Design review of a minibinder against a DUF3846 domain-containing protein

The target is a DUF3846 domain-containing protein from an unclassified Caudoviricetes virus, and the sequence used here may be just one domain of it. The site is a surface of strands and adjoining loops, bordered by helical residues, that mixes hydrophobic and acidic side chains. All structures and outcomes here are computed, and none has been checked by experiment.

Target sequence: MTAQAKLLVVQPDGTAEVSTMNTDLATLKGIVGGFLEGLYAGDETFLLFNEEGKLKSLEPNHAADLVAADLVARNLGMKIAPWDVLAGPVIFCSVDEEGETRDVPGIALYAAAQLGLNLIEK

Starting binder, 66 residues: MRLYVVVEIDGVRVREAPDSAREAQEVIRRAAARARALGVPLRVRLYVSPDPDGDDPRSSRTWLPL

Structure prediction before any mutation:
């Protein structure tokens, strides 16, 4: 599999990297450290993260929470509940009609930058 | 592999198997609009699976109306 996409990966320590990488399932699972769960944040933006992150006590990802909350509020008019935290590495992307991971939308990158994340491009 | 979306409003939990990511987005947008109109929480889960019949509510995310 050689499909690639431009992804934003936000780590629990606040590191935010934008890079083009393979989107095969093994690569994505390697980044999040386990099986994937998705969250739709409106406007074509999806987040991928470890489905068992809270159960496995992965480190909270406050930077990703901030961006996700902004997008859900702005795009969908809803507030993410304060107890519903993201844990572990979080991938920001889009998906196609078949569920394949595609490029992170520019609006998600702008939201992350506006909220103070230092986006490092590779 | 198949995309599934589960939405729960006022204790009514419905699983849908949309034909595309666009349809999944529309399901979630409509559910959010309804939860906002009713002033109640939305619980939502979006996942990909080869063809499960099961649903696991522990994975749902909780959204509150603004």
């Amino acid at each position: 599999m050689t499909a690639q996409a431009k992804l934003l990966v936000v780590q629990p320590d606040g590191t935010a990297e934008v890079s083009t990488m393979n989107t095969d399932l093994a690569t994505l699972k390697g980044i999040v450290g386990g099986f994937l769960e998705g969250l739709y944040a409106g406007d074509e933006t999806f987040l991928l993260f470890n489905e068992e992150g809270k159960l496995k006590s992965l480190e909270p990802n406050h930077a990703a929470d901030l961006v996700a909350a902004d997008l859900v509020a702005r795009n969908l008019g809803m507030k993410i509940a304060p107890w519903d935290v993201l844990a572990g590495p979080v991938i920001f992307c889009s998906v196609d009609e078949e569920g394949e991971t595609r490029d992170v939308p520019g609006i998600a990158l702008y939201a992350a930058a506006q909220l103070g994340l230092n986006l490092i491009e590779k | 592999m198949r995309l599934y979306v589960v939405v729960e409003i006022d204790g009514v939990r419905v699983r849908e198997a949309p034909d595309s990511a666009r349809e999944a987005q529309e399901v979630i947008r409509r559910a959010a609009a309804r939860a906002r109109a009713l002033g109640v929480p939305l619980r939502v889960r979006l996942y990909v699976s080869p063809d499960p019949d099961g649903d696991d509510p522990r994975s749902s995310r909780t959204w509150l109306p603004l």

In the starting model, the binder's first helix lies across target residues Y40, F46, M78 and V95. The binder's fourth strand pairs with the target backbone at K79 and A81, and its W63 rests among target residues L39, V72, L76, M78 and I80. Every mutation below is in the binder, and each variant is built on and compared with the best design so far.

1. The binder bearing I28→M is predicted to hold the target less well than the starting design. Both side chains lie against the target's Y40 from the first helix, so methionine adds no partner, and the binder's R61 loses its contact with the target's L39. The stiffer, branched isoleucine may fit this spot better, and it stays.

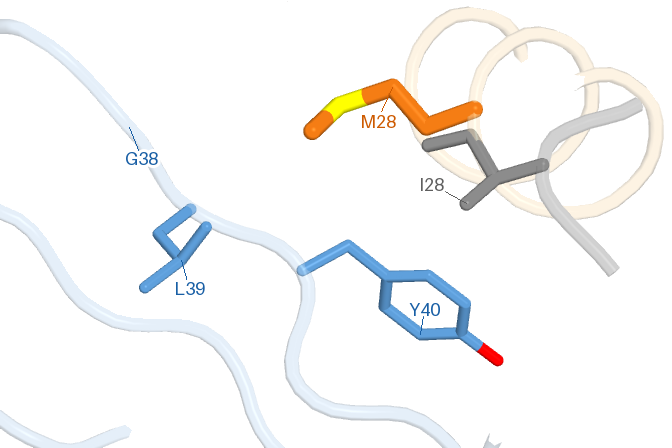
I28→M beside target residues G38, L39 and Y40, with the old side chain in gray, the new one in orange and the target's residues in blue. Each close-up shows one of several predicted models, with close polar atoms joined by dashes; the text follows the consensus of the predictions, so the two can differ.

2. In the R61→E variant, the modelled interaction is greatly weakened. The arginine, on the fourth strand, forms salt bridges with the target's E37 and D84, hydrogen-bonds to its V85 backbone and leans on its L39 and F49, although the like charge of target K54 is close. The variant has no reliable placement on the target. Putting a negative charge between two acids probably turns attraction into repulsion, and R61 is kept.

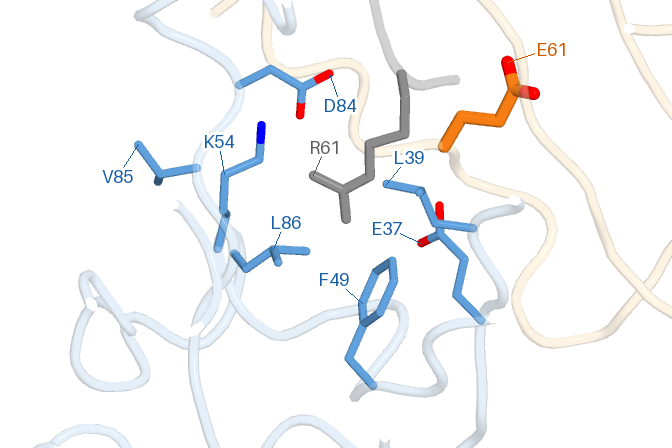
R61→E laid onto the earlier design's pose, with target residues E37, K54 and D84 among those drawn.

3. The calculations predict that S20→T leaves binding essentially unchanged. This loop residue only grazes the target's E97, whether serine or threonine, so the extra methyl group apparently has little to act on. The mutation is not carried forward.

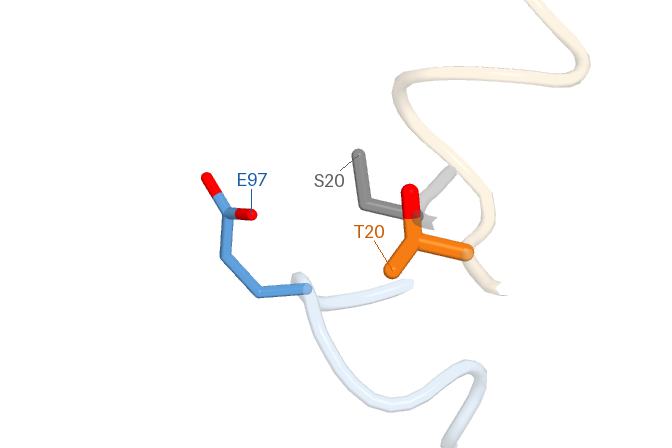
S20→T next to the target's E97.

4. The expectation for R61→S is that it weakens binding sharply. The model cannot settle on a position for this binder. Serine is uncharged and too short to span the target's E37 and D84 as arginine does, which suggests that avoiding repulsion is not enough and the arginine's own contacts matter. R61 stays.

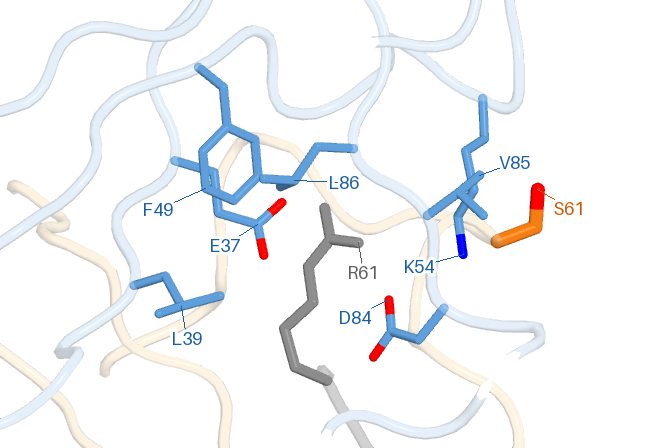
R61→S laid onto the earlier design's pose, near target residues E37, D84 and V85.

5. Applied to this binder, R61→F is predicted to be detrimental. The ring sits against target residues L39, F49, I80, D84, V85 and L86, and the binder's L64 gains a contact with the target's K79. However, both salt bridges and the hydrogen bond to the V85 backbone are gone. Broader packing seems not to repay those polar interactions, so the mutation is dropped.

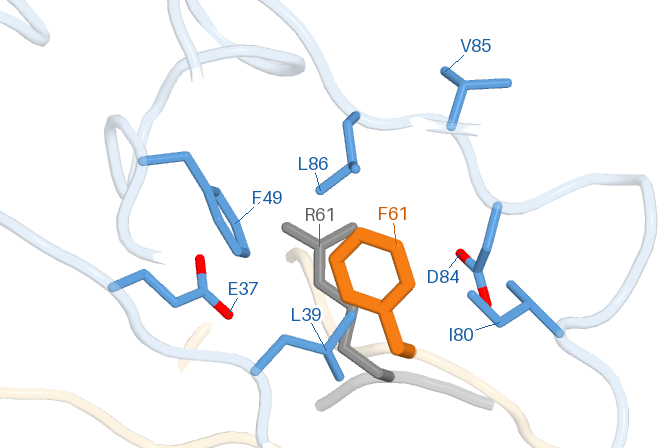
R61→F among target residues L39, F49, I80, D84, V85 and L86.

6. The binder bearing R36→L is predicted to grip the target less well than the best design so far. From the first helix, the arginine hydrogen-bonds to the backbone of the target's L76 and lies along its G77 and M78. A leucine side chain is shorter and cannot donate that bond. This may explain the result, though the variant's position is too uncertain to tell. R36 is retained.

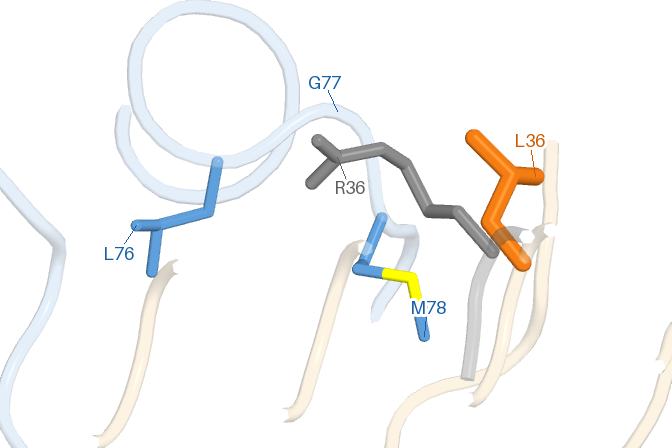
R36→L beside target residues L76, G77 and M78.

7. In the R61→Y variant, the predicted interaction is weakened. Tyrosine offers a ring and a hydroxyl, but no positive charge for the target's E37 and D84, which is the likely cost. Unlike the phenylalanine variant, this one yields no trustworthy arrangement, so its contacts cannot be read. It is set aside.

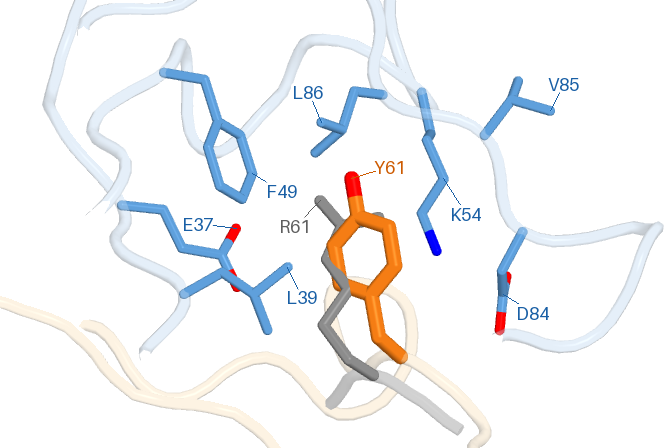
R61→Y with target residues E37, F49, K54 and D84 among those drawn.

8. The calculations predict that A32→L weakens binding greatly. The alanine sits on the first helix, directly against the target's M78, and with leucine there no convincing complex emerges. The helix probably lies too close to the target here to admit a larger side chain, even a hydrophobic one. A32 stays.

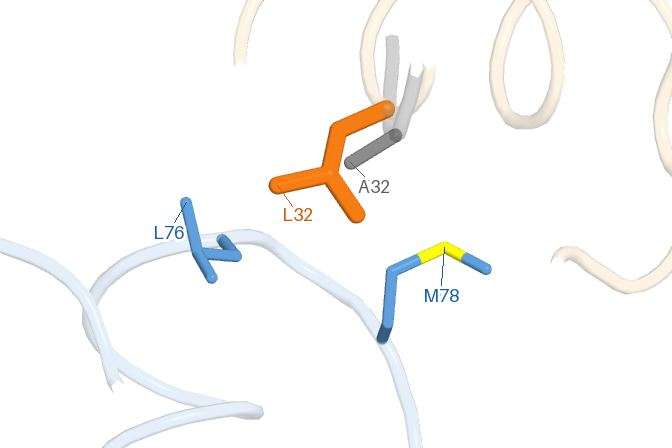
A32→L laid onto the earlier design's pose, beside target residues L76 and M78.

9. Together, S59→D and R61→Q are expected to weaken binding severely. The loop serine only brushes the target's E37, while the arginine pairs with both E37 and D84. The variant cannot be placed with confidence. It adds a negative charge near an acidic patch and removes a positive one, so either mutation could be responsible, and neither is kept.

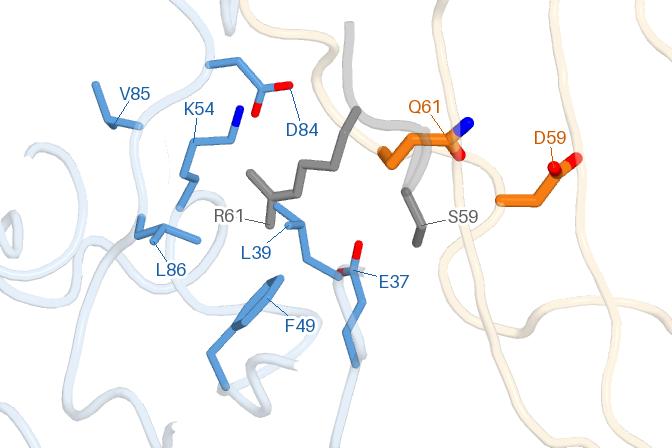
S59→D and R61→Q laid onto the earlier design's pose, near target residues E37, K54 and D84.

10. Applied together, R29→V and L64→Y are predicted to benefit binding. On the first helix, valine gives up the arginine's hydrogen bond to the target's Y40 and only skims its Y40 and L76. On the fourth strand, tyrosine preserves the backbone pairing with the target's K79 and the contact with its A81, and now reaches its W83. The binder's L66 also gains a backbone hydrogen bond to the target's G77. Aromatic packing and longer strand pairing are plausible reasons, but neither mutation is tested alone. Both go forward in the new best design so far.

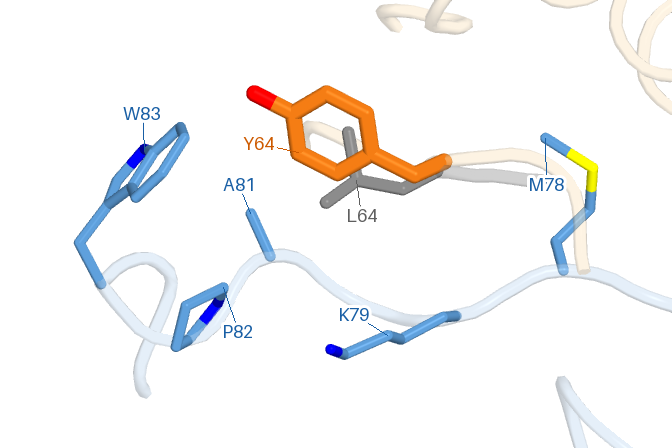
L64→Y beside target residues K79, A81, P82 and W83.

11. The binder bearing R61→H is predicted to bind less well than the best design so far. Histidine still addresses the target's E37 and D84 and touches its L39 and F49, but hydrogen bonds replace the salt bridges, and the bond to the V85 backbone disappears. A mostly neutral side chain appears to be only a partial substitute between these acids, so R61 remains.

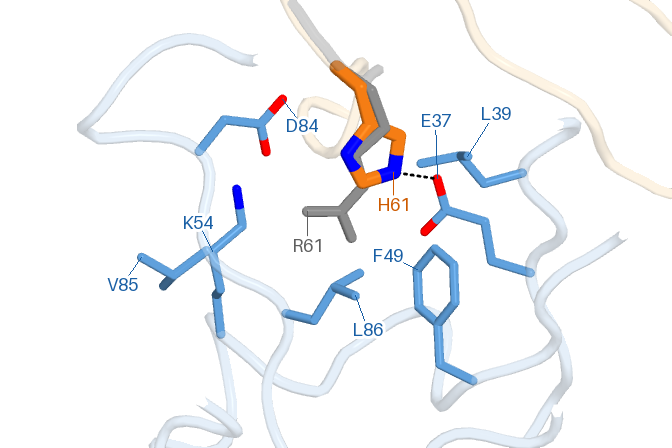
R61→H near target residues E37, L39, F49 and D84.

12. In the A32→R variant, the computed interaction is much weaker. No dependable pose is found once the small contact with the target's M78 is replaced by a long, charged side chain. Since leucine fares similarly, bulk is the simplest common explanation. The alanine is kept.

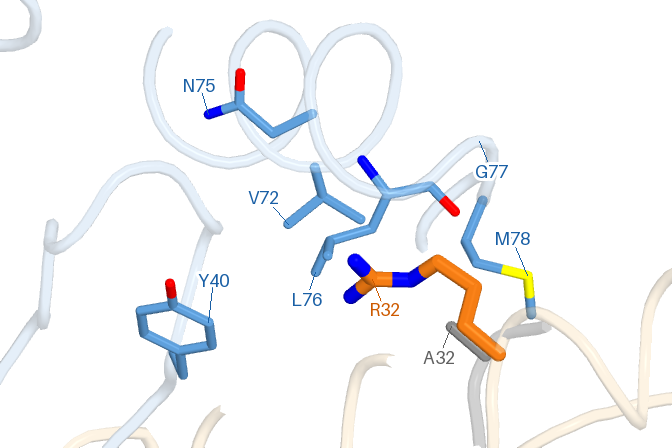
A32→R laid onto the earlier design's pose, near target residues Y40, V72, L76 and M78.

13. The calculations predict that Q25→M with P65→T weakens binding greatly. The glutamine, on the first helix, lies against the target's Y40 and F46, and the proline, on the fourth strand, touches its M78. The variant's placement is unresolved. Losing the glutamine's fit or the proline's backbone rigidity could each matter, but the effects cannot be separated, and both mutations are discarded.

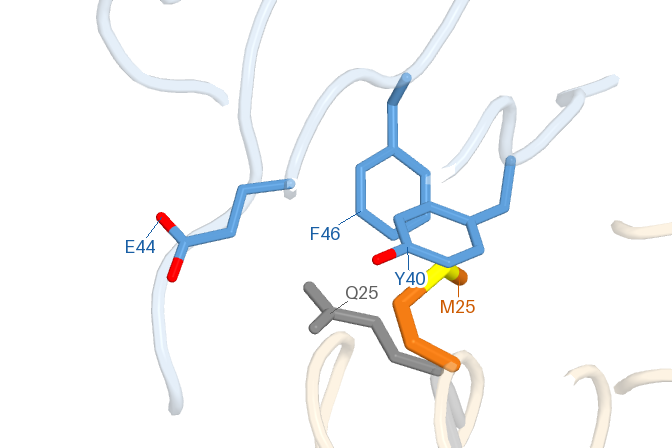
Q25→M laid onto the earlier design's pose, beside target residues Y40, E44 and F46.

14. The expectation for L66→V is that it weakens binding. At the binder's C-terminus, valine keeps the backbone hydrogen bond to the target's G77 and the contacts with its G77, M78 and K79, but no longer reaches its A73. That small difference does not establish a cause, and branching next to the backbone might also fit awkwardly here. L66 stays.

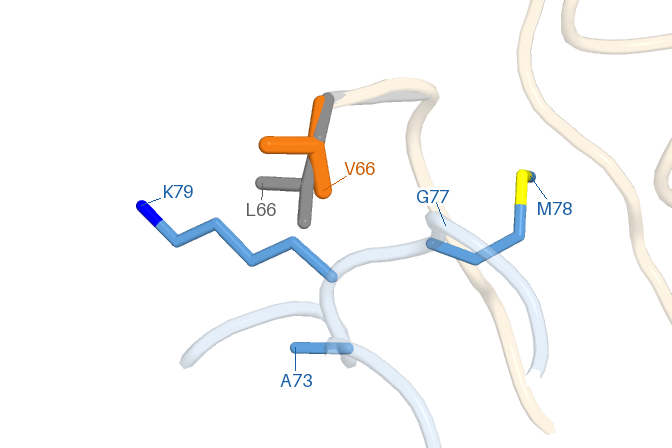
L66→V beside target residues A73, G77, M78 and K79.

15. Applied together, Y64→E and L66→Q are predicted to be highly detrimental. Glutamate keeps the strand pairing and adds a salt bridge to the target's K79, but loses its W83. Glutamine touches only the target's M78, and the backbone bond to G77 is gone. Elsewhere, the binder's A32 leaves the target's M78, while its A21 gains a backbone bond to the target's E97. The new polar contacts seem not to offset the lost packing and pairing, though neither mutation can be singled out. Both are dropped.

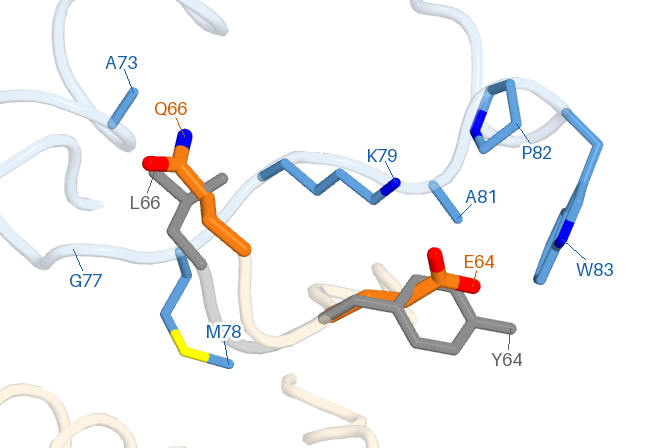
Y64→E and L66→Q along target residues A73, G77, M78, K79, A81 and W83.

16. The binder bearing A21→R is predicted to hold the target better than the best design so far. Alanine, on the first helix, touches only the target's V95. Arginine keeps that contact, adds the target's F46 and hydrogen-bonds to its T101 and G99 backbone. The binder's R22 also gains a salt bridge to the target's E44, and its V29 settles against the target's Y40. Arginine probably suits this spot because its long stem covers hydrophobic surface while its tip reaches polar partners beyond. This variant becomes the best design so far.

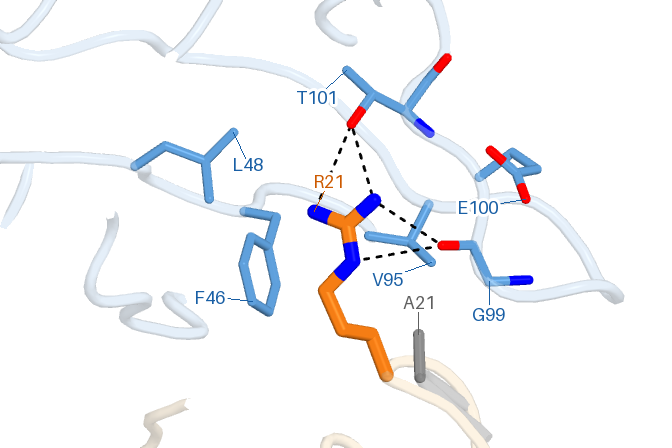
A21→R near target residues F46, V95, G99 and T101, with the old binder laid onto the new pose.

17. In the R45→N variant, the predicted interaction is strengthened. On the third strand, arginine makes only glancing contact with the target's E37 and E51, whereas asparagine hydrogen-bonds to E37. The binder's R58 now forms a salt bridge with the target's E51 and its L42 meets the target's M78, although its T62 loses touch with the target's W83. The shorter side chain may both fit E37 better and leave room for R58. The mutation is carried forward.

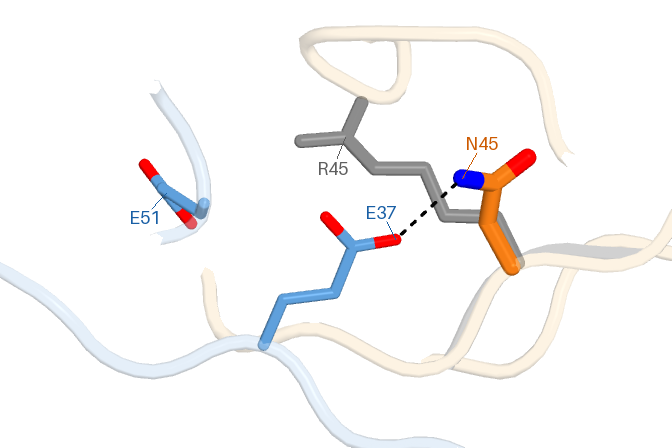
R45→N beside target residues E37 and E51.

18. The calculations predict that R21→H weakens binding greatly. Histidine touches the target's V95 and G99, but loses its F46 and both hydrogen bonds. The binder's R22 loses a bond to the target's V95 backbone and its V29 loses packing against the target's Y40, though its T62 regains the target's W83. Like alanine, histidine seems too short to secure this end of the helix, so R21 stays.

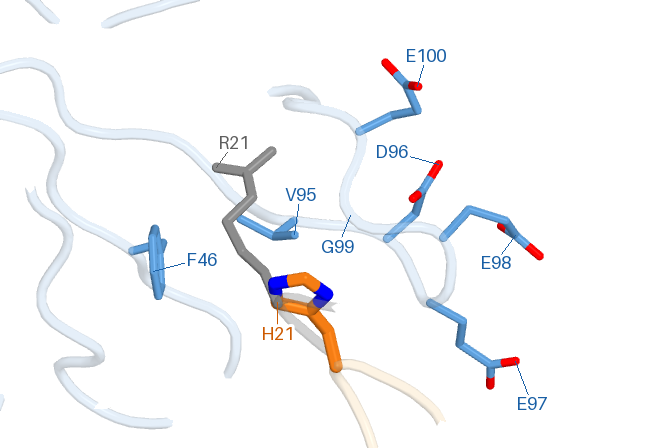
R21→H near target residues F46, V95 and G99.

19. The expectation for L66→A is that binding stays about the same. Alanine keeps the backbone bond to the target's G77 and touches its G77 and M78, while giving up its A73 and K79. The binder's P65 also loses the target's M78. The contacts do not explain why this is tolerated when valine, tried on an earlier design, is not, but reaching A73 appears dispensable. The mutation is not adopted.

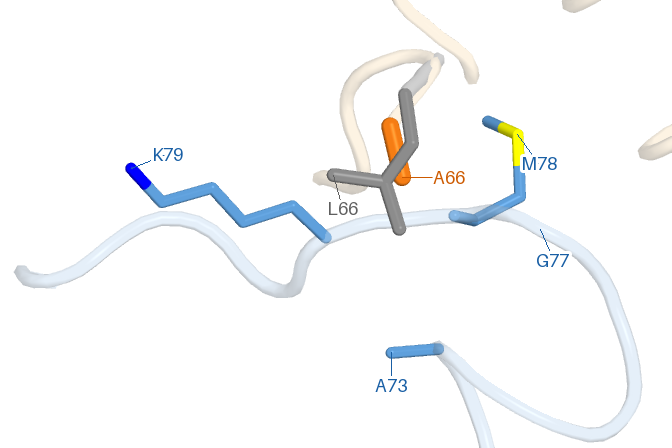
L66→A beside target residues A73, G77, M78 and K79.

The best design overall is variant 17, which carries A21→R, R29→V, R45→N and L64→Y. It is predicted to bind far better than the starting design, with a confidently modelled interface.

Final binder: MRLYVVVEIDGVRVREAPDSRREAQEVIVRAAARARALGVPLRVNLYVSPDPDGDDPRSSRTWYPL

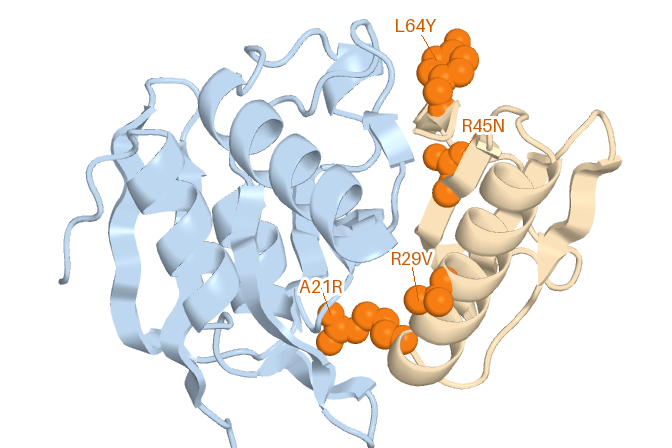
The final complex, with the target in pale blue, the binder in pale orange and the side chains that differ from the start as orange spheres.

For this target, the predictions favor two arginines on the binder. R61 bridges the target's E37 and D84, and no acidic, small, aromatic or neutral polar replacement tried matches it. R21 crosses the target's F46 and V95 to reach its G99 and T101, which alanine and histidine do less well. Positive charge is not preferred everywhere, since binder position 45 does better with an asparagine bonded to the target's E37.

The predictions also favor a close-fitting first helix, with a small alanine at binder position 32 against the target's M78, isoleucine over methionine at 28 against its Y40, and arginine over leucine at 36 beside its L76. The fourth strand and C-terminus should keep their backbone pairing with the target's G77, K79 and A81. Binder W63 fills the neighboring hydrophobic patch, though it is never varied, and the support for Y64 against the target's W83, like that for V29, comes only from paired mutations. Binder position 66 accepts leucine or alanine better than valine. The changes to avoid are bulk at 32, loss of either key arginine, and the paired polar replacements at 64 and 66.